# Fitting a nanobody to the ferredoxin YfaE

How does a binder grip a surface that mixes exposed backbone, greasy side chains and charges of both signs? Polar groups need partners to replace the water they lose, while nonpolar groups need a close fit. That is the problem posed by this site on YfaE, a 2Fe-2S ferredoxin from Enterobacterales.

Target sequence: MKAWLRRKNDSKKLEINYQGTTFIGNNQQILLEQLEMQGLRIPYSCRAGICGACRLTLESGEVSPLKASAIGKDGTVLACSCIPSSDVVLG

Starting nanobody (VHH): QVQLVEYGGGSVQAGGYLRLSCVASGSDLSIIWTGWYRQAPGKERELVASILSDGGTDYADSVKGRFTISRDNAKNTVYLQMNSLKPEDTAVYYCAALADSPGYLLYWGQGTQVTVSS

Folding the sequences together gives this model.
Amino acid sequence: MKAWLRRKNDSKKLEINYQGTTFIGNNQQILLEQLEMQGLRIPYSCRAGICGACRLTLESGEVSPLKASAIGKDGTVLACSCIPSSDVVLG
Amino acid sequence: QVQLVEYGGGSVQAGGYLRLSCVASGSDLSIIWTGWYRQAPGKERELVASILSDGGTDYADSVKGRFTISRDNAKNTVYLQMNSLKPEDTAVYYCAALADSPGYLLYWGQGTQVTVSS
């Protein structure tokens, strides 16, 4: 039981709220991909986290960044370069 | 599915070096991104270094010039060379890899402890 409770790479379901719309996502897929799978249109240009077009406000929750610039100092994240690690609320 | 195992953790004196390995195994390995994260007691997990399938790398400011990430595609292994180690580098180090198929899933290793004594 102890190992199951401590594993960080277990797939888990989590709630993603985007601008008032809530859906069930996961901690294994890029945030942008999960939003697009719900039919939500998020701007992007490079998908590499350079142009900033996929930047969203992270109102609550945590993400695992795929590059240092994916987490902004102003409470934003780059959806194309991070993966949710908890329930998240996005603006 | 992809499984990741970290090797190379241990204890060293400040100023020392370690090399971590992240070995990927599984069926149909097509990894587009590999990263090393670390988590010290009482702190949030932070990205340390990452490498793209095209060779592009990214580093946290706290490790630039000291750590080097590299990849050996023939062995499905990503390395983190850690030089000039400091007590502040003490943490559990986790490797993670983003698979190209299907669904672009992120896989995690179980972690390896690095302890740097002053």
């Amino acid at each position: 039981m102890k190992a199951w409770l401590r594993r960080k790479n277990d797939s888990k379901k989590l709630e993603i709220n985007y601008q008032g719309t809530t859906f069930i996502g996961n901690n294994q897929q890029i945030l942008l991909e999960q939003l697009e799978m719900q039919g939500l249109r998020i701007p992007y240009s490079c998908r590499a986290g350079i142009c900033g077009a996929c930047r969203l406000t992270l109102e609550s929750g945590e993400v695992s960044p795929l590059k240092a610039s994916a987490i902004g100092k102003d409470g934003t994240v780059l959806a194309c370069s991070c993966i949710p690690s908890s329930d998240v609320v996005l603006g | 599915q992809v499984q990741l195992v970290e090797y190379g953790g241990g204890s060293v004196q400040a100023g020392g070096y370690l090399r971590l390995s992240c070995v990927a195994s599984g069926s149909d390995l097509s990894i587009i991104w590999t990263g090393w994260y670390r988590q010290a007691p009482g702190k949030e997990r932070e990205l340390v270094a990452s490498i793209l399938s095209d060779g592009g790398t990214d580093y946290a400011d706290s490790v630039k010039g000291r750590f080097t990430i590299s990849r050996d595609n023939a062995k499905n292994t990503v390395y983190l060379q850690m030089n000039s180690l400091k007590p502040e580098d003490t943490a559990v180090y986790y490797c993670a890899a983003l698979a190209d198929s299907p669904g672009y899933l992120l896989y995690w290793g179980q972690g390896t402890q690095v302890t740097v004594s002053s």

Every structure here, and every gain, loss or lack of change, is estimated by computation rather than measured. Residues are numbered sequentially along each chain, not by an antibody scheme. Each step makes its edits to the parent, the best design so far.

## The CDRs and the target's Gln28 and Leu66

Problem: In step 1, what do S50R in CDR2 and G103D, L105M and L106F in CDR3 do together?

Solution: The modelled interface deteriorates. In the parent, binder Ser50 hydrogen-bonds to the backbone of target Leu66, Gly103 and Leu105 meet target Gln29, and Leu106 lies against target Gln28 and Ile83. The variant has no reliable pose. Added bulk or charge may be responsible, but no single edit can be blamed.

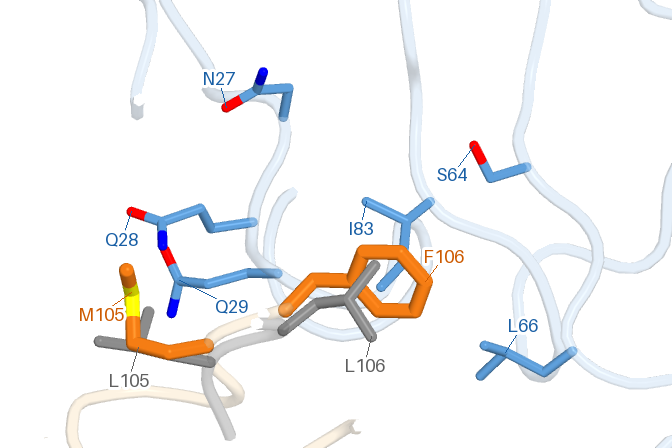
L106F and L105M are laid onto the parent's pose near target Gln28, Gln29 and Ile83, with old side chains gray, new ones orange and target residues blue. These views use one predicted model apiece and draw its polar contacts as dashes; some don't hold up in repeat predictions, and the text doesn't count them.

Problem: Step 2 tries W33Y in CDR1. How does a smaller aromatic fare?

Solution: The edit is predicted to weaken binding. Binder Trp33 rests on target Leu66 and hydrogen-bonds to its backbone. Tyrosine places its polar group differently, but the placement of the nanobody becomes too uncertain to show what it touches.

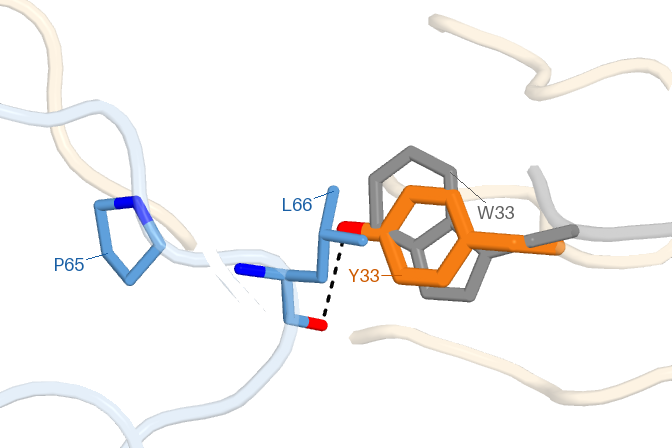
W33Y is shown beside target Pro65 and Leu66.

Problem: What follows from S50E, L98R, Y104F and L106V in step 3?

Solution: The predicted effect is negative, and no dependable complex emerges. Binder Leu98 covers target Ile30, and Tyr104 leans on target Glu33. Putting charges beside target Ile30 and the Leu66 backbone could be costly, as could shortening binder Leu106, but these effects cannot be separated.

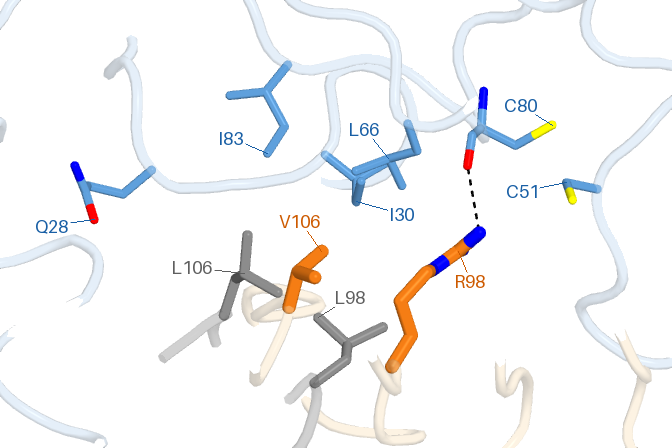
L98R and L106V are shown with target Gln28, Ile30, Leu66 and Ile83.

Problem: Step 4 makes W33M. What does a flexible, nonpolar chain do here?

Solution: It is predicted to be deleterious. Methionine cannot donate tryptophan's hydrogen bond to target Leu66, though without a trustworthy pose the cause remains open.

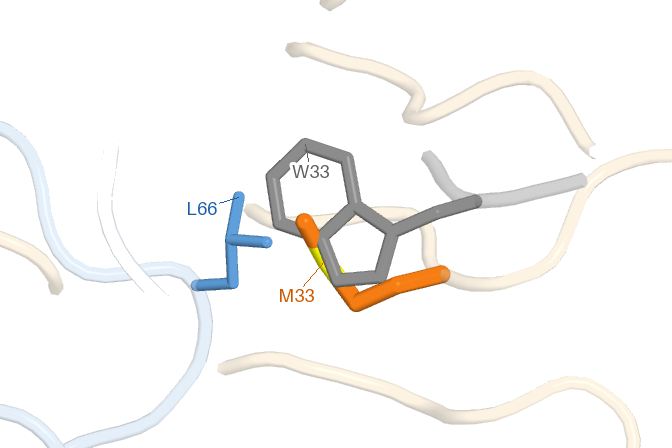
W33M is shown next to target Leu66.

## CDR1, CDR2 and the target's Leu66 to Ser69

Problem: How does Y59V, in CDR2, fare in step 5?

Solution: The modelled interface deteriorates, and the docking becomes uncertain. Binder Tyr59 only grazes target Ala68, so its contacts do not explain the result.

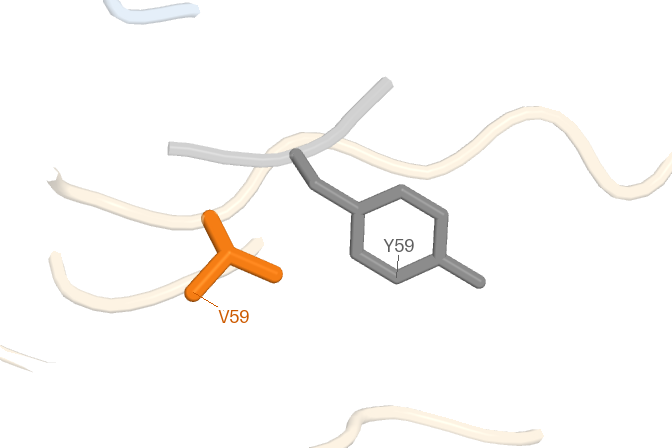
Y59V is shown with no target residue close enough to draw.

Problem: Step 6 makes the neighbouring edit D58Q. What happens?

Solution: Binding is predicted to weaken. Binder Asp58 sits against target Lys67 and hydrogen-bonds to the backbone of Ala68. Glutamine is longer and uncharged, which may suit that spot less well, though the variant yields no firm pose.

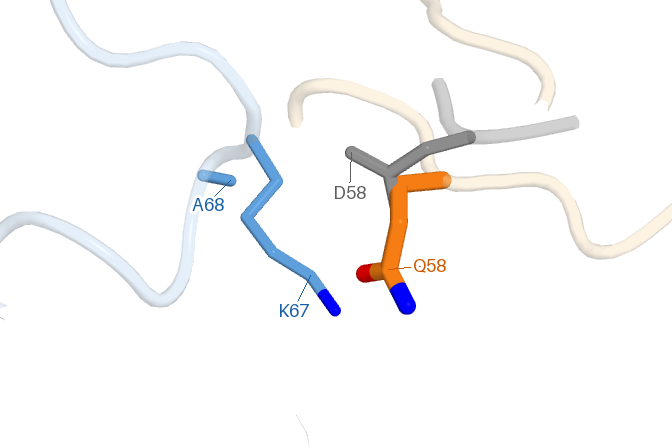
D58Q is shown with target Lys67 and Ala68.

Problem: What does a branched aliphatic do in step 7, with W33I?

Solution: The modelled interface improves, and this design becomes the parent. Binder Ile33 keeps the contact with target Leu66 while giving up the hydrogen bond. The pose shifts, bringing binder Ile32, Ser50 and Leu52 against target Ala48, Lys67 and Ile50, respectively. Binder Tyr37 leaves target Ser64, and Leu106 loses a hydrogen bond to target Gln28. A compact, stiff side chain may let the surfaces settle together in a way that tyrosine and methionine do not.

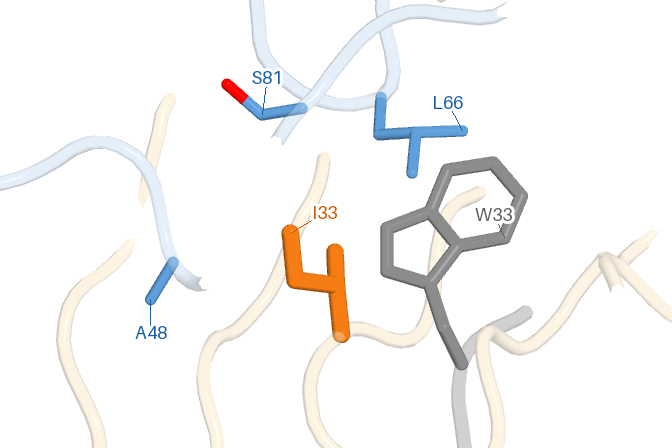
W33I is shown among target Ala48, Leu66 and Ser81.

Problem: Step 8 moves the branch point with I33L. Does it matter?

Solution: The predicted effect is negative. Where binder Ile33 fits against target Leu66, leucine gives no convincing arrangement. The two are isomers, so shape probably counts for more than greasiness alone.

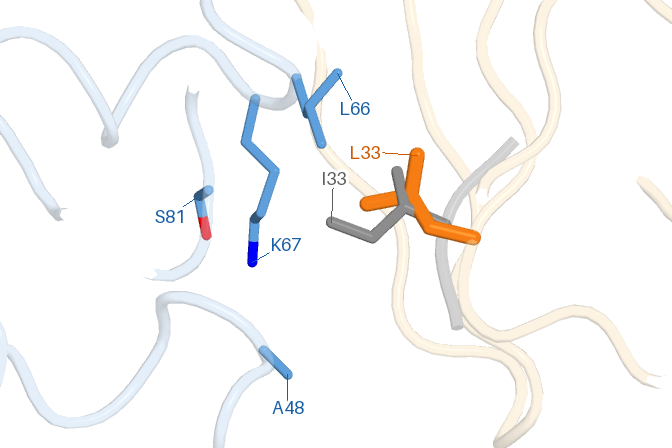
I33L is shown with target Ala48, Leu66, Lys67 and Ser81.

Problem: What is the effect of D58W in step 9?

Solution: It is predicted to be strongly deleterious. In this parent, binder Asp58 touches target Lys67 and Ala68 and hydrogen-bonds with Ala68 and Ser69. A bulky indole cannot accept those bonds, which may be why no reliable pose survives.

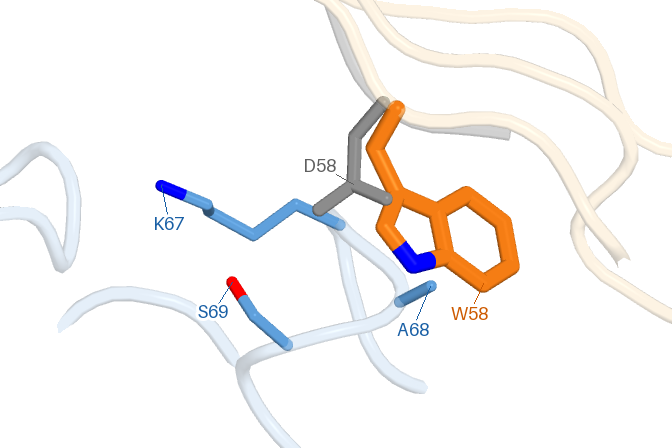
D58W is laid onto the parent's pose near target Lys67, Ala68 and Ser69.

## CDR3 and the target's Gln28 to Glu33

Problem: Step 10 trades a ring for a charge with Y104R. What results?

Solution: The modelled interface improves greatly, and the edit is carried forward. Binder Tyr104 lies against target Ile30, Glu33 and Arg47, with a main-chain hydrogen bond to Ile30. Arg104 exchanges all this for a salt bridge with Glu33, the likely source of the gain.

The pose shifts again. Binder Leu106 regains its hydrogen bond to target Gln28 and nestles against it, while binder Ile32, Leu47 and Ser50 lose contact with target Ala48, Leu66 and Lys67, respectively. Binder Arg45 also approaches the like charge of target Lys8.

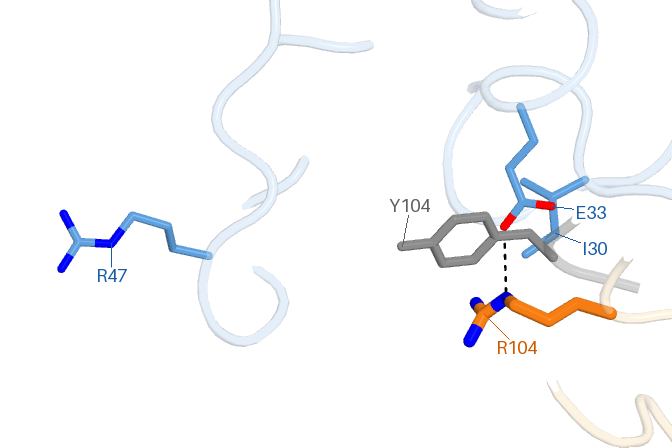
Y104R is shown with target Ile30, Glu33 and Arg47.

Problem: In step 11, how does L106H compare with the parent?

Solution: Predicted binding weakens sharply, and the pose is unresolved. Binder Leu106 hydrogen-bonds to target Gln28 through its backbone, while its side chain meets Gln28 and Ile83. Histidine has the same backbone, so its flat, polar ring is the probable misfit.

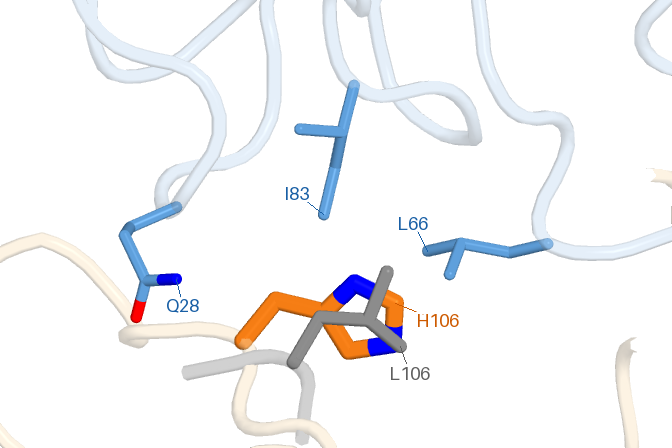
L106H is shown with target Gln28, Leu66 and Ile83.

Problem: What do D58T, L98F, L105Q and Y107F do in step 12?

Solution: Their predicted effect is strongly negative. Each alters a contact: binder Asp58 with target Ala68, Leu98 with Ile30, Leu105 with Gln28 and Gln29, and Tyr107 with Asn9. No credible complex remains to show which matters most.

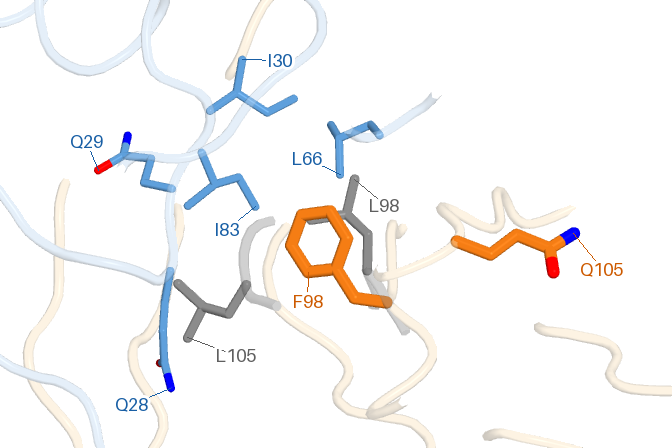
L98F and L105Q are shown near target Gln28, Gln29 and Ile30.

Problem: Step 13 combines D28S, L52D, L98F and R104S. How does it fare?

Solution: The modelled interface deteriorates badly and has no settled geometry. Binder Asp28 and Leu52 make no lasting contact in the parent. Suspicion therefore falls on serine, which cannot form the salt bridge to target Glu33, and on phenylalanine, which may crowd target Ile30.

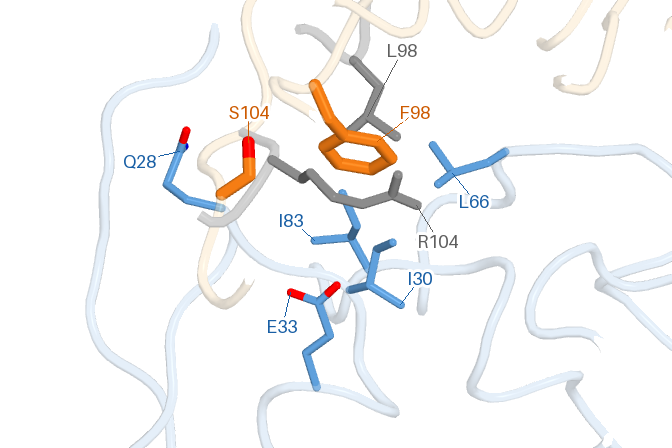
L98F and R104S are shown near target Ile30 and Glu33.

Problem: What about D28S, T34M, P102G and R104S in step 14?

Solution: The set is predicted to be highly deleterious. Here a pose does emerge: binder Ser104 merely brushes target Gln28, Gln29 and Glu33, although binder Asp58 gains contact with target Lys67. The other edited positions make no stable contact before or after. The lost salt bridge is the likeliest cause, though R104S is not tested alone.

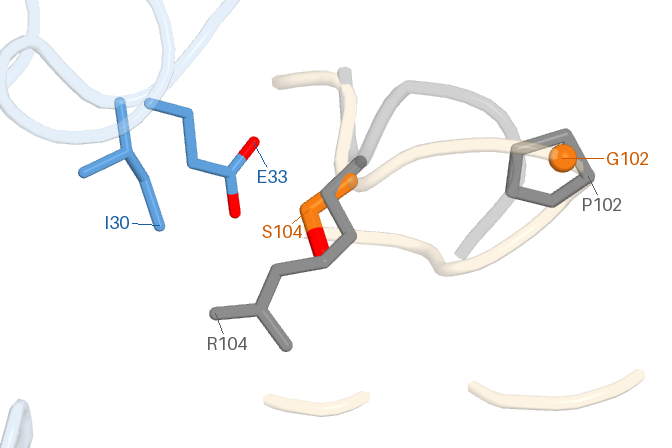
R104S and P102G are shown with target Ile30 and Glu33.

Problem: Step 15 swaps isomers with L106I. What changes?

Solution: The edit is predicted to be neutral, so the parent stays. Binder Ile106 keeps the main-chain pairing with target Gln28 and still touches Gln28 and Ile83, but drops the further hydrogen bond to Gln28. Nearby, binder Arg45 and Trp108 move off target Lys8 and rearrange their contacts with Asn9. This position appears to accept either aliphatic shape.

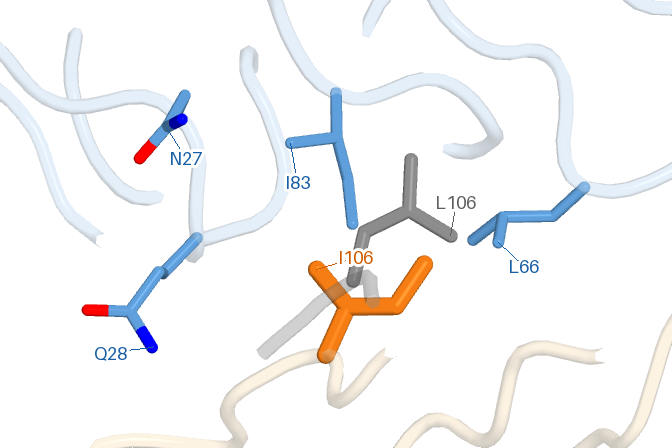
L106I is shown with target Gln28, Leu66 and Ile83.

## The rim and core of the interface

Problem: In step 16, what comes of L29F, L52D, G56S and P102G, spread across the CDRs?

Solution: Together they are predicted to be beneficial, and all pass into the new parent. None of these binder positions has a persistent contact beforehand, and afterwards only Asp52 skims target Lys67. Binder Ile33 also reaches Lys67, while Trp108 leaves target Lys8. Charge attraction or altered loop shape may help, but the contacts explain little and no edit earns individual credit.

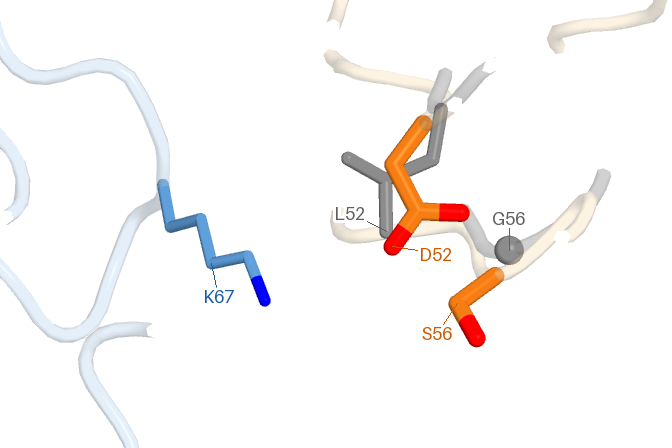
L52D and G56S are shown near target Lys67.

Problem: What do I33T, D58N, L106E and Y107H do in step 17?

Solution: They are predicted to weaken binding severely, leaving no reliable pose. Binder Ile33, on target Leu66 and Lys67, turns polar, and Leu106, beside target Ile83, turns charged. Binder Asp58 loses its charge near target Ala68, while Tyr107 has no stable contact to lose. Polarity in nonpolar spots is a plausible cause, but the edits are confounded.

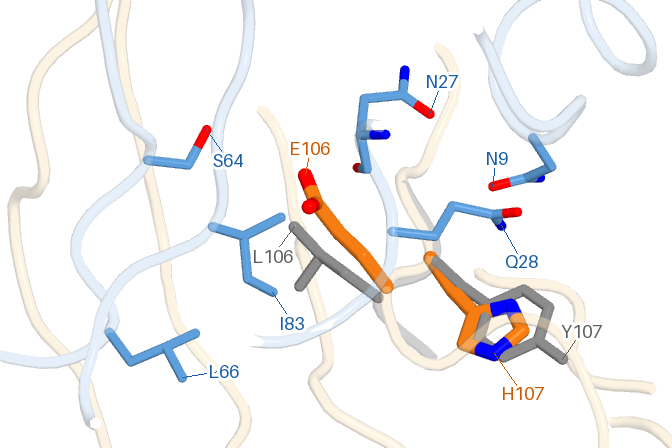
L106E and Y107H are laid onto the parent's pose near target Asn9, Gln28 and Ile83.

## What this target wants

The best design comes from step 16 and carries L29F, W33I, L52D, G56S, P102G and Y104R. Its modelled interface is confidently placed and far better than the starting one.

Best design: QVQLVEYGGGSVQAGGYLRLSCVASGSDFSIIITGWYRQAPGKERELVASIDSDGSTDYADSVKGRFTISRDNAKNTVYLQMNSLKPEDTAVYYCAALADSGGRLLYWGQGTQVTVSS

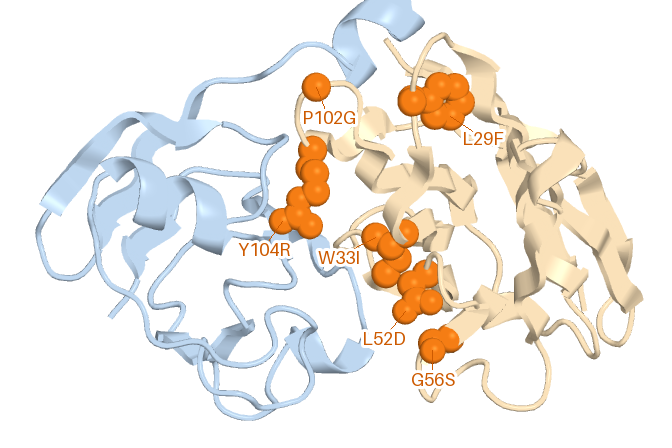
The whole complex is shown with the target pale blue, the binder pale orange and side chains that differ from the start as orange spheres.

The predictions favor arginine at binder position 104, paired with target Glu33, and isoleucine at 33, against target Leu66 and Lys67. At binder position 106 they favor leucine or isoleucine, covering target Ile83 while the backbone pairs with Gln28. At 58 they favor the short, acidic aspartate beside target Ala68.

Binder Ser50 and Tyr37 hydrogen-bond to the target backbone at Leu66 and Pro65, while Leu47, Leu98 and Leu105 cover target Lys67, Ile30 and the Gln28–Gln29 pair. None is edited alone, so their preferences are less certain. Binder Glu44 and Arg45 remain near like charges, target Glu62 and Lys8, and are untested.

The predictions disfavor tyrosine, methionine or leucine at binder position 33, glutamine or tryptophan at 58, valine at 59 and histidine at 106. Combinations that remove the positive charge at 104 also fare poorly.